Engineer: A proline just beyond an exposed strand marks this site on the bacterial DUF4911 domain-containing protein.

The target sequence is MKEHAFTLVLTTDPTEDDADRLYAIFNDGTVTTISGVPQVHFVRVAQSLEEAIGSAISDVRLAGLDVARVEMEPNAVLHAP

The starting minibinder is MIITIDLKSAKIYDEKGELIEDKWDDFSEEEKKEIIEAFKTVIKVAKRMGLLPAKEFKVDENRIRTILN

How do they meet?

Analyst: All structures and binding effects here are computed by a model, not measured. The binder's first strand and adjoining loop pair with the backbone of target A68, V70 and M72. Its second helix runs from that proline, target P74, past target E50 to target I57.

Engineer: What do the binder swaps K33R, E34K and R48S do?

Analyst: Predicted binding is essentially unchanged, so the starting design stays. R33 makes no stable contact, while K34 keeps target P74 and N75 and adds L78. S48 gives up the salt bridge to target E50, which may be dispensable or compensated.

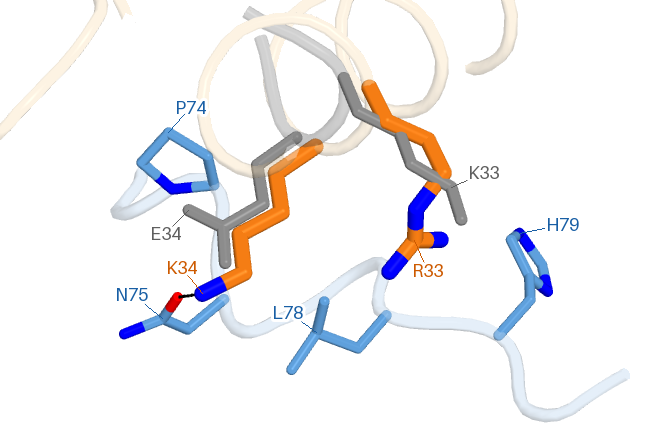
E34K and K33R, with old side chains gray and new ones orange, near target P74, N75, L78 and H79 in blue. Each close-up shows one of several predicted models, with close polar atoms joined by dashes; the description keeps to bonds found in a majority of the models.

Engineer: And D6Y, L7I, E34D and A38L?

Analyst: A large predicted loss. The original residues touch target V67 through V70 and P74. The variant cannot be placed reliably, so contacts offer no explanation.

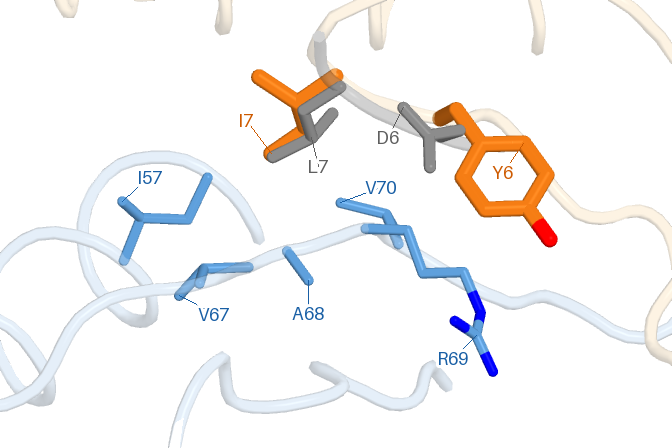
L7I and D6Y near target I57 and V67 through V70.

Engineer: What about D6N, L7Q and A38Y?

Analyst: That scores far below the start, again without a dependable structure. Glutamine may fit poorly where leucine meets target V67 and V70, but no swap is isolated.

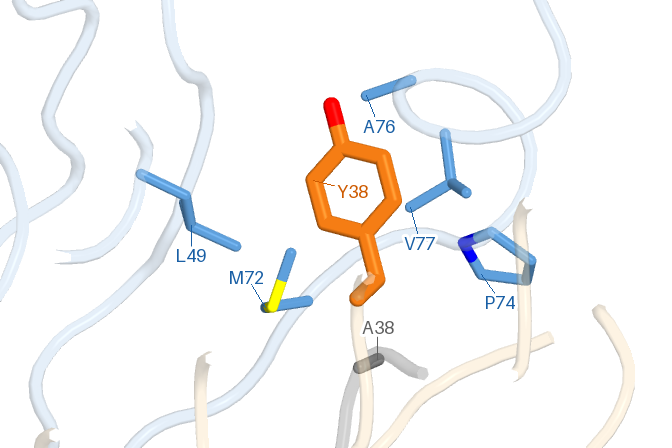
A38Y near target L49, M72, P74 and V77.

Engineer: I3M, D6R and L51H?

Analyst: Predicted binding is sharply reduced. The originals rest against target P74, R69 and I57, respectively. Arginine might repel target R69, though the new arrangement is too uncertain to tell.

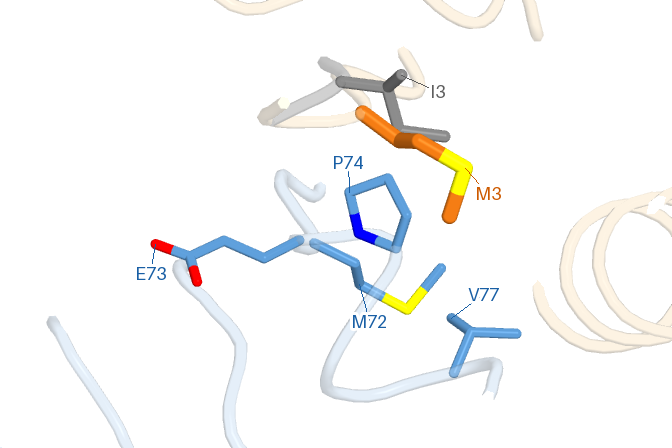
I3M near target M72, E73, P74 and V77.

Engineer: How do E34M, V42W and M49V fare?

Analyst: They underperform badly in silico. M34 trades target N75 for L78, W42 stays on target V70, and the shorter V49 loses target S58. R48's salt bridge also breaks, perhaps because bulky tryptophan nudges the helix.

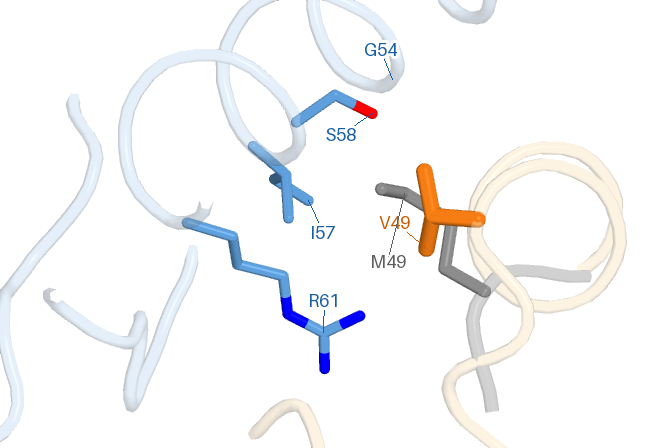
M49V near target G54, I57, S58 and R61.

Engineer: And a round with I3V, I5M, A38L and M49L?

Analyst: A predicted loss. V3 and M5 preserve the backbone pairing. Position 38 moves from target P74 to M72 and V77, while binder L49 keeps target I57 but loses G54 and S58. No single cause stands out.

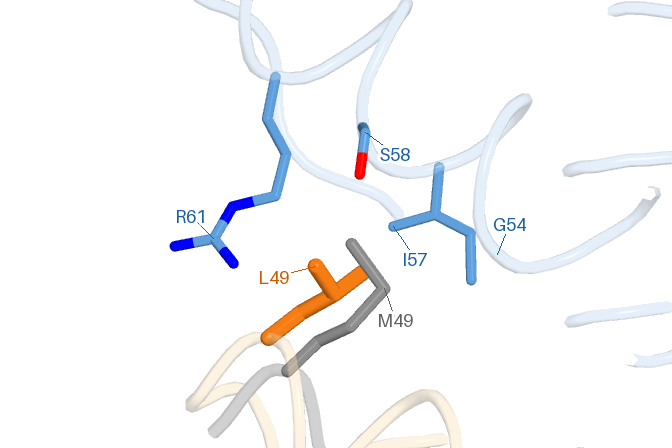
M49L beside target G54, I57, S58 and R61.

Engineer: What about K33R, E34G and T41I?

Analyst: A predicted gain, and all three carry forward into the best design so far. R33 now reaches target L78, while G34 only grazes target P74 and L78. I41 keeps threonine's contacts with target L49 and E50, and its hydrocarbon plausibly suits that leucine better, though the credit cannot be divided.

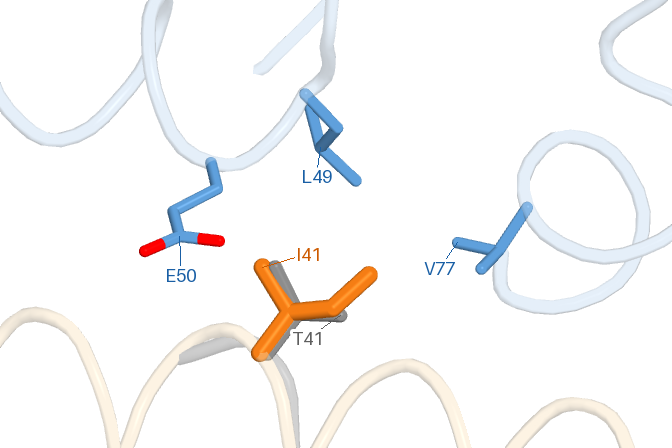
T41I near target L49, E50 and V77.

Engineer: From there, G34I, I41N and K44R?

Analyst: They are computed to be strongly unfavorable. I34 gains packing against target P74, N75 and L78, and R44 preserves the salt bridge. N41 touches only target L49, suggesting a cost for putting a polar amide against leucine.

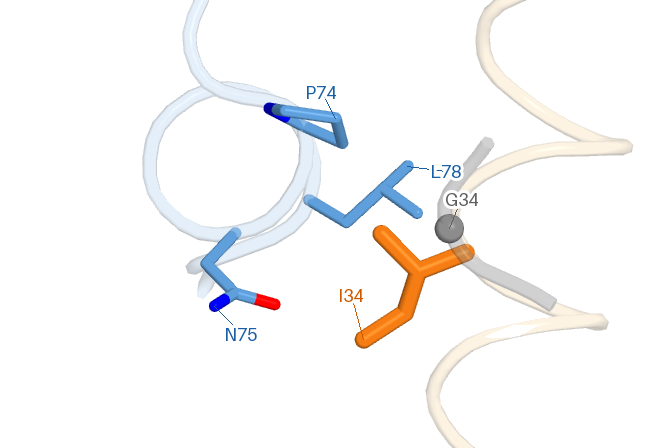
G34I near target P74, N75 and L78.

Engineer: L7M, I41Y and V45H?

Analyst: That scores far below the best design so far. No trustworthy complex emerges. The replacements may fit poorly where branched aliphatic side chains meet target V70, L49 and E50.

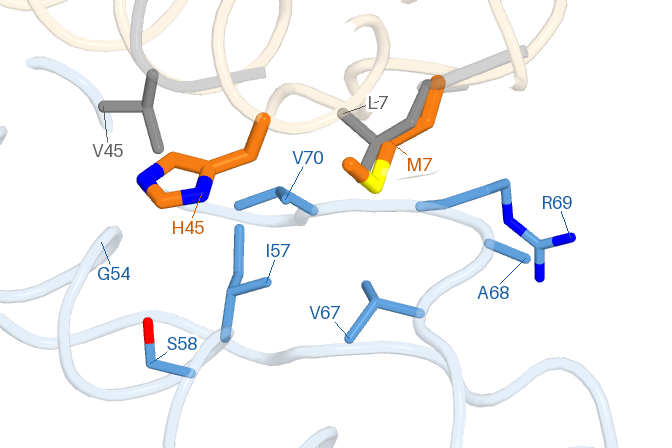
L7M and V45H near target G54, I57, S58 and V67 through V70.

Engineer: How about L7Y, E30K, R33L and I35L?

Analyst: Predicted binding is greatly reduced. Y7 hydrogen-bonds to target V67's backbone but loses leucine's pairing with target A68, possibly loosening the strand's end. L35 keeps target P74, while K30 and L33 merely brush target L78.

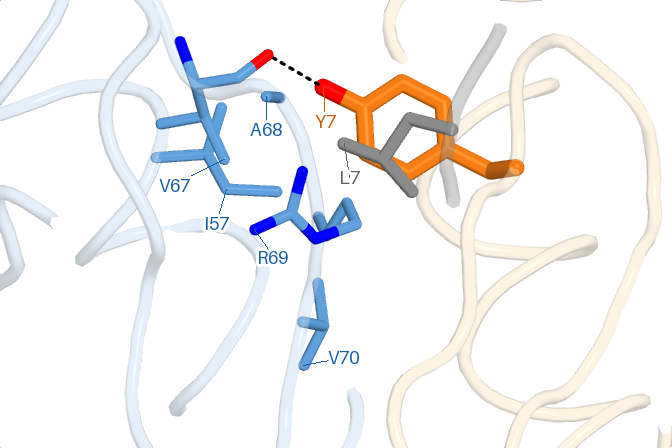
L7Y near target I57 and V67 through V70.

Engineer: I3Y, D6W, G34L and R48N?

Analyst: A large predicted loss. Although L34 meets target L78, Y3 loses the backbone bond to target M72, W6 leaves target R69, and N48 forfeits the salt bridge. Two large aromatics may disrupt the strand pairing.

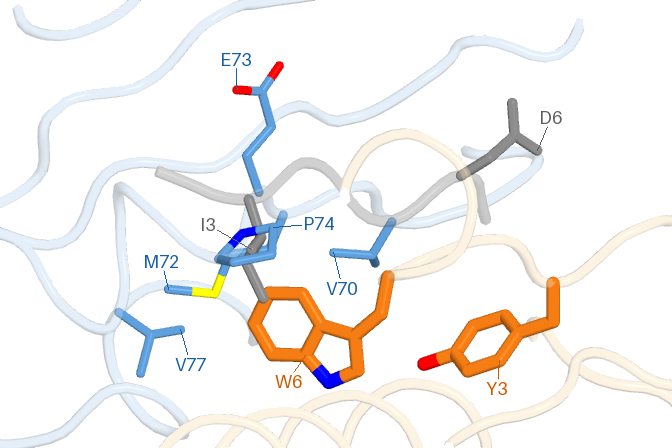
I3Y and D6W near target V70, M72 and P74, with the old binder overlaid on the new pose.

Engineer: What happens with M1F, K8V, E37M and I41D?

Analyst: They underperform heavily in silico. The first three leave their contacts much as before. D41 puts a negative charge beside target E50, and K44's salt bridge disappears, so repulsion is a likely contributor.

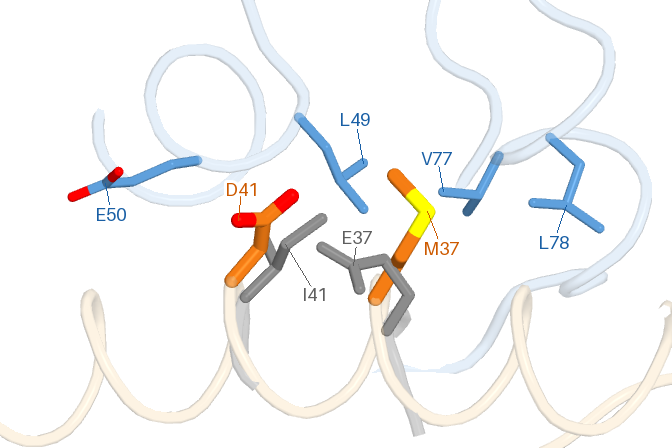
I41D and E37M near target L49, E50, V77 and L78.

Engineer: T4W, D6I, R33I and V45H?

Analyst: The set is computed to be very unfavorable. Positions 4 and 6 now make backbone bonds to target V70, and 6 also to target M72, suggesting a rearranged strand. H45 stays on target E50, but I33 loses target L78 and L7 loses target V70.

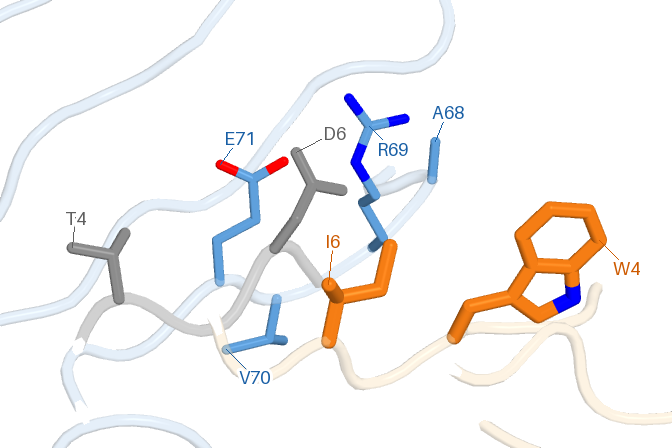
T4W and D6I near target A68 through E71, with the old binder overlaid on the new pose.

Engineer: And L7P, G34E, F39Y and L51I?

Analyst: Predicted binding is steeply reduced. Proline lacks a backbone amide hydrogen, and P7 loses all of leucine's contacts. The binder shifts, and I3 unpairs from target M72. New contacts from E34, Y39 and I51 to target L78, M72 and V67, respectively, apparently cannot compensate.

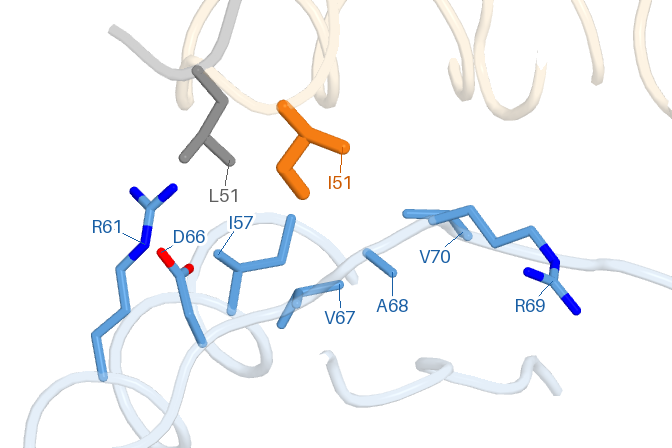
L51I near target I57, R61 and V67.

Engineer: M1V, K8R, E30K and R48V?

Analyst: This round scores below the best design so far. V1 keeps target P74, K30 settles against target L78, and R8 gains a salt bridge to target D66 as V48 loses one to target E50. That exchange does not clearly explain the decline.

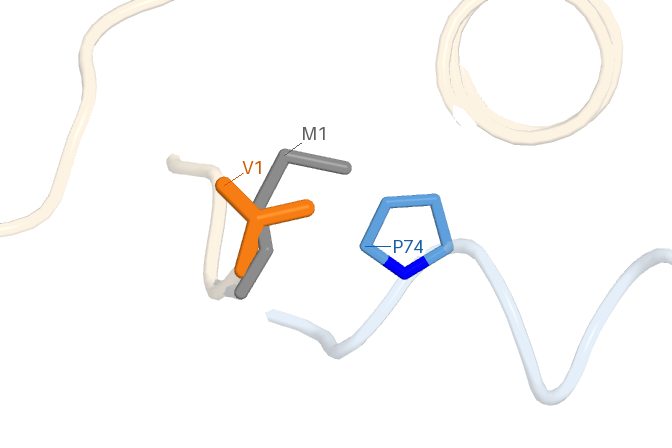
M1V near target P74.

Engineer: What about M1E, I3V, E37L and K44F?

Analyst: Predicted binding is about level, and none is kept. E1 loosens from target P74, V3 maintains the pairing, and L37 meets target V77. F44 still touches target E50, but both salt bridges there vanish, so they appear replaceable.

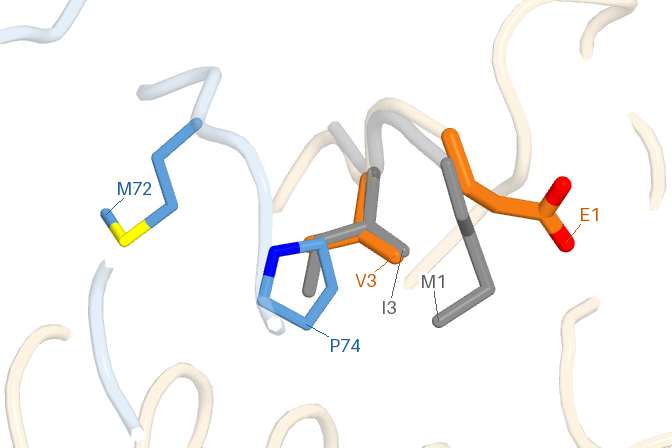
I3V and M1E near target M72 and P74.

Engineer: K40R, M49L, L51I and P53D?

Analyst: This outperforms the best design so far in silico, and all four swaps carry forward. Binder L49 keeps target I57 and the backbone hydrogen bond to target R61, but loses target G54 and S58. I51 only skims target I57 and R61, while R40 and D53 make no lasting contact. The contacts leave this gain unexplained.

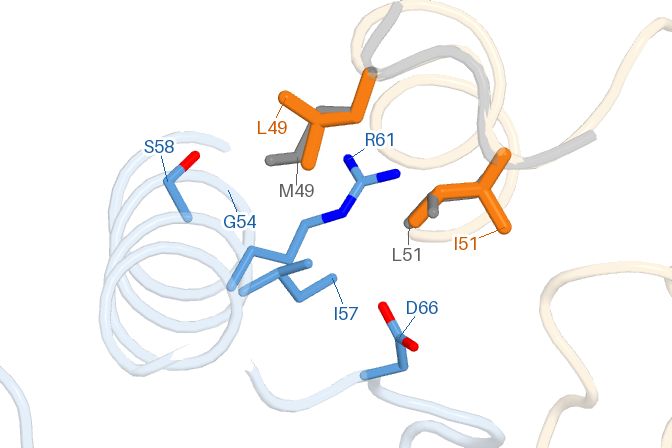
M49L and L51I near target G54, I57, S58 and R61.

Engineer: From there, S9T, A38F and F39Q?

Analyst: A predicted loss. F38 extends from target M72 to V70 and V77, while positions 9 and 39 remain off the interface. The added ring may crowd the site, or removing F39 may weaken the binder's own core.

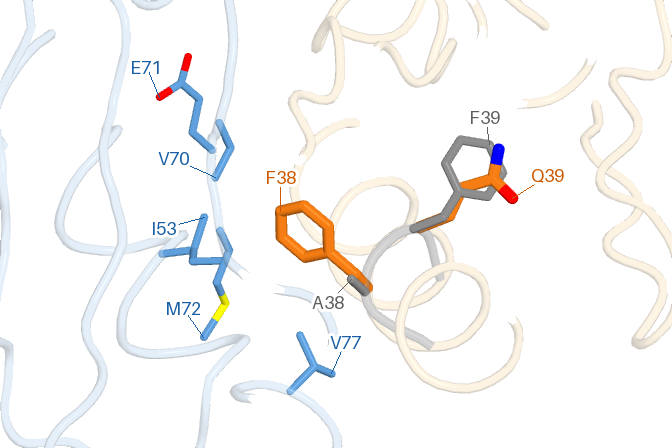
A38F and F39Q near target I53, V70, M72 and V77.

Engineer: G34L, K44T, R48A and I51K?

Analyst: They are computed to be unfavorable. L34 covers target P74, N75 and L78, and K51 forms a salt bridge with target D66. However, both bridges to target E50 go and R33 leaves target L78, which together may outweigh those additions.

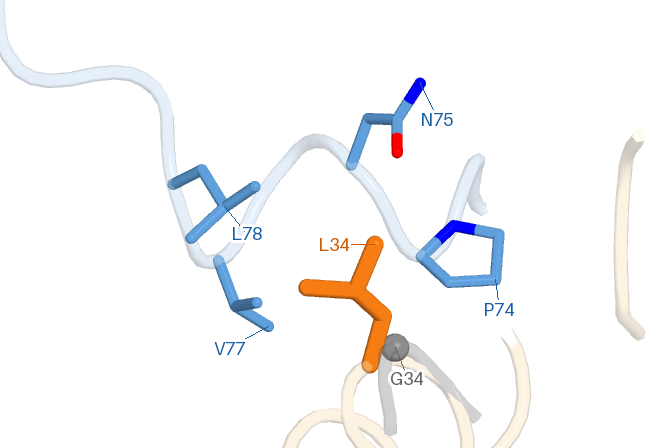
G34L near target P74, N75, V77 and L78.

Engineer: Which design is best overall?

Analyst: The one carrying K33R, E34G, K40R, T41I, M49L, L51I and P53D, whose predicted binding is greatly improved over the start, with a confidently modelled interface.

Its sequence is MIITIDLKSAKIYDEKGELIEDKWDDFSEEEKRGIIEAFRIVIKVAKRLGILDAKEFKVDENRIRTILN

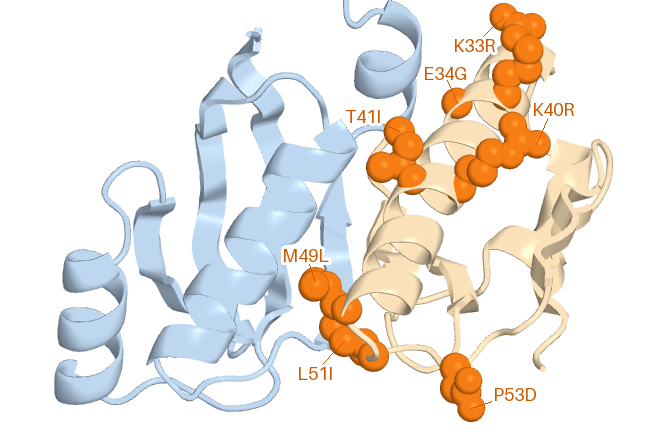
The final complex, with the target pale blue, the binder pale orange and side chains changed from the start as orange spheres.

Engineer: So what does this target want from a binder?

Analyst: The predictions favor intact backbone pairing from binder positions 3, 5 and 7 to target M72, V70 and A68. They favor aliphatic side chains there, especially leucine at 7, with D6 beside the positive target R69.

Along the helix, they favor R33 against target L78, a small residue at 38, isoleucine at 41 against target L49, compact valines at 42 and 45, and leucine or methionine at 49 against target I57. K44 and R48 complement target E50, though their salt bridges seem negotiable.

They disfavor bulky aromatics in the strand, replacing L7, polar or acidic residues at 41, and larger side chains at 38, 42 or 45. Since swaps always come in groups, each preference is an inference, and extra contacts alone do not ensure a predicted gain.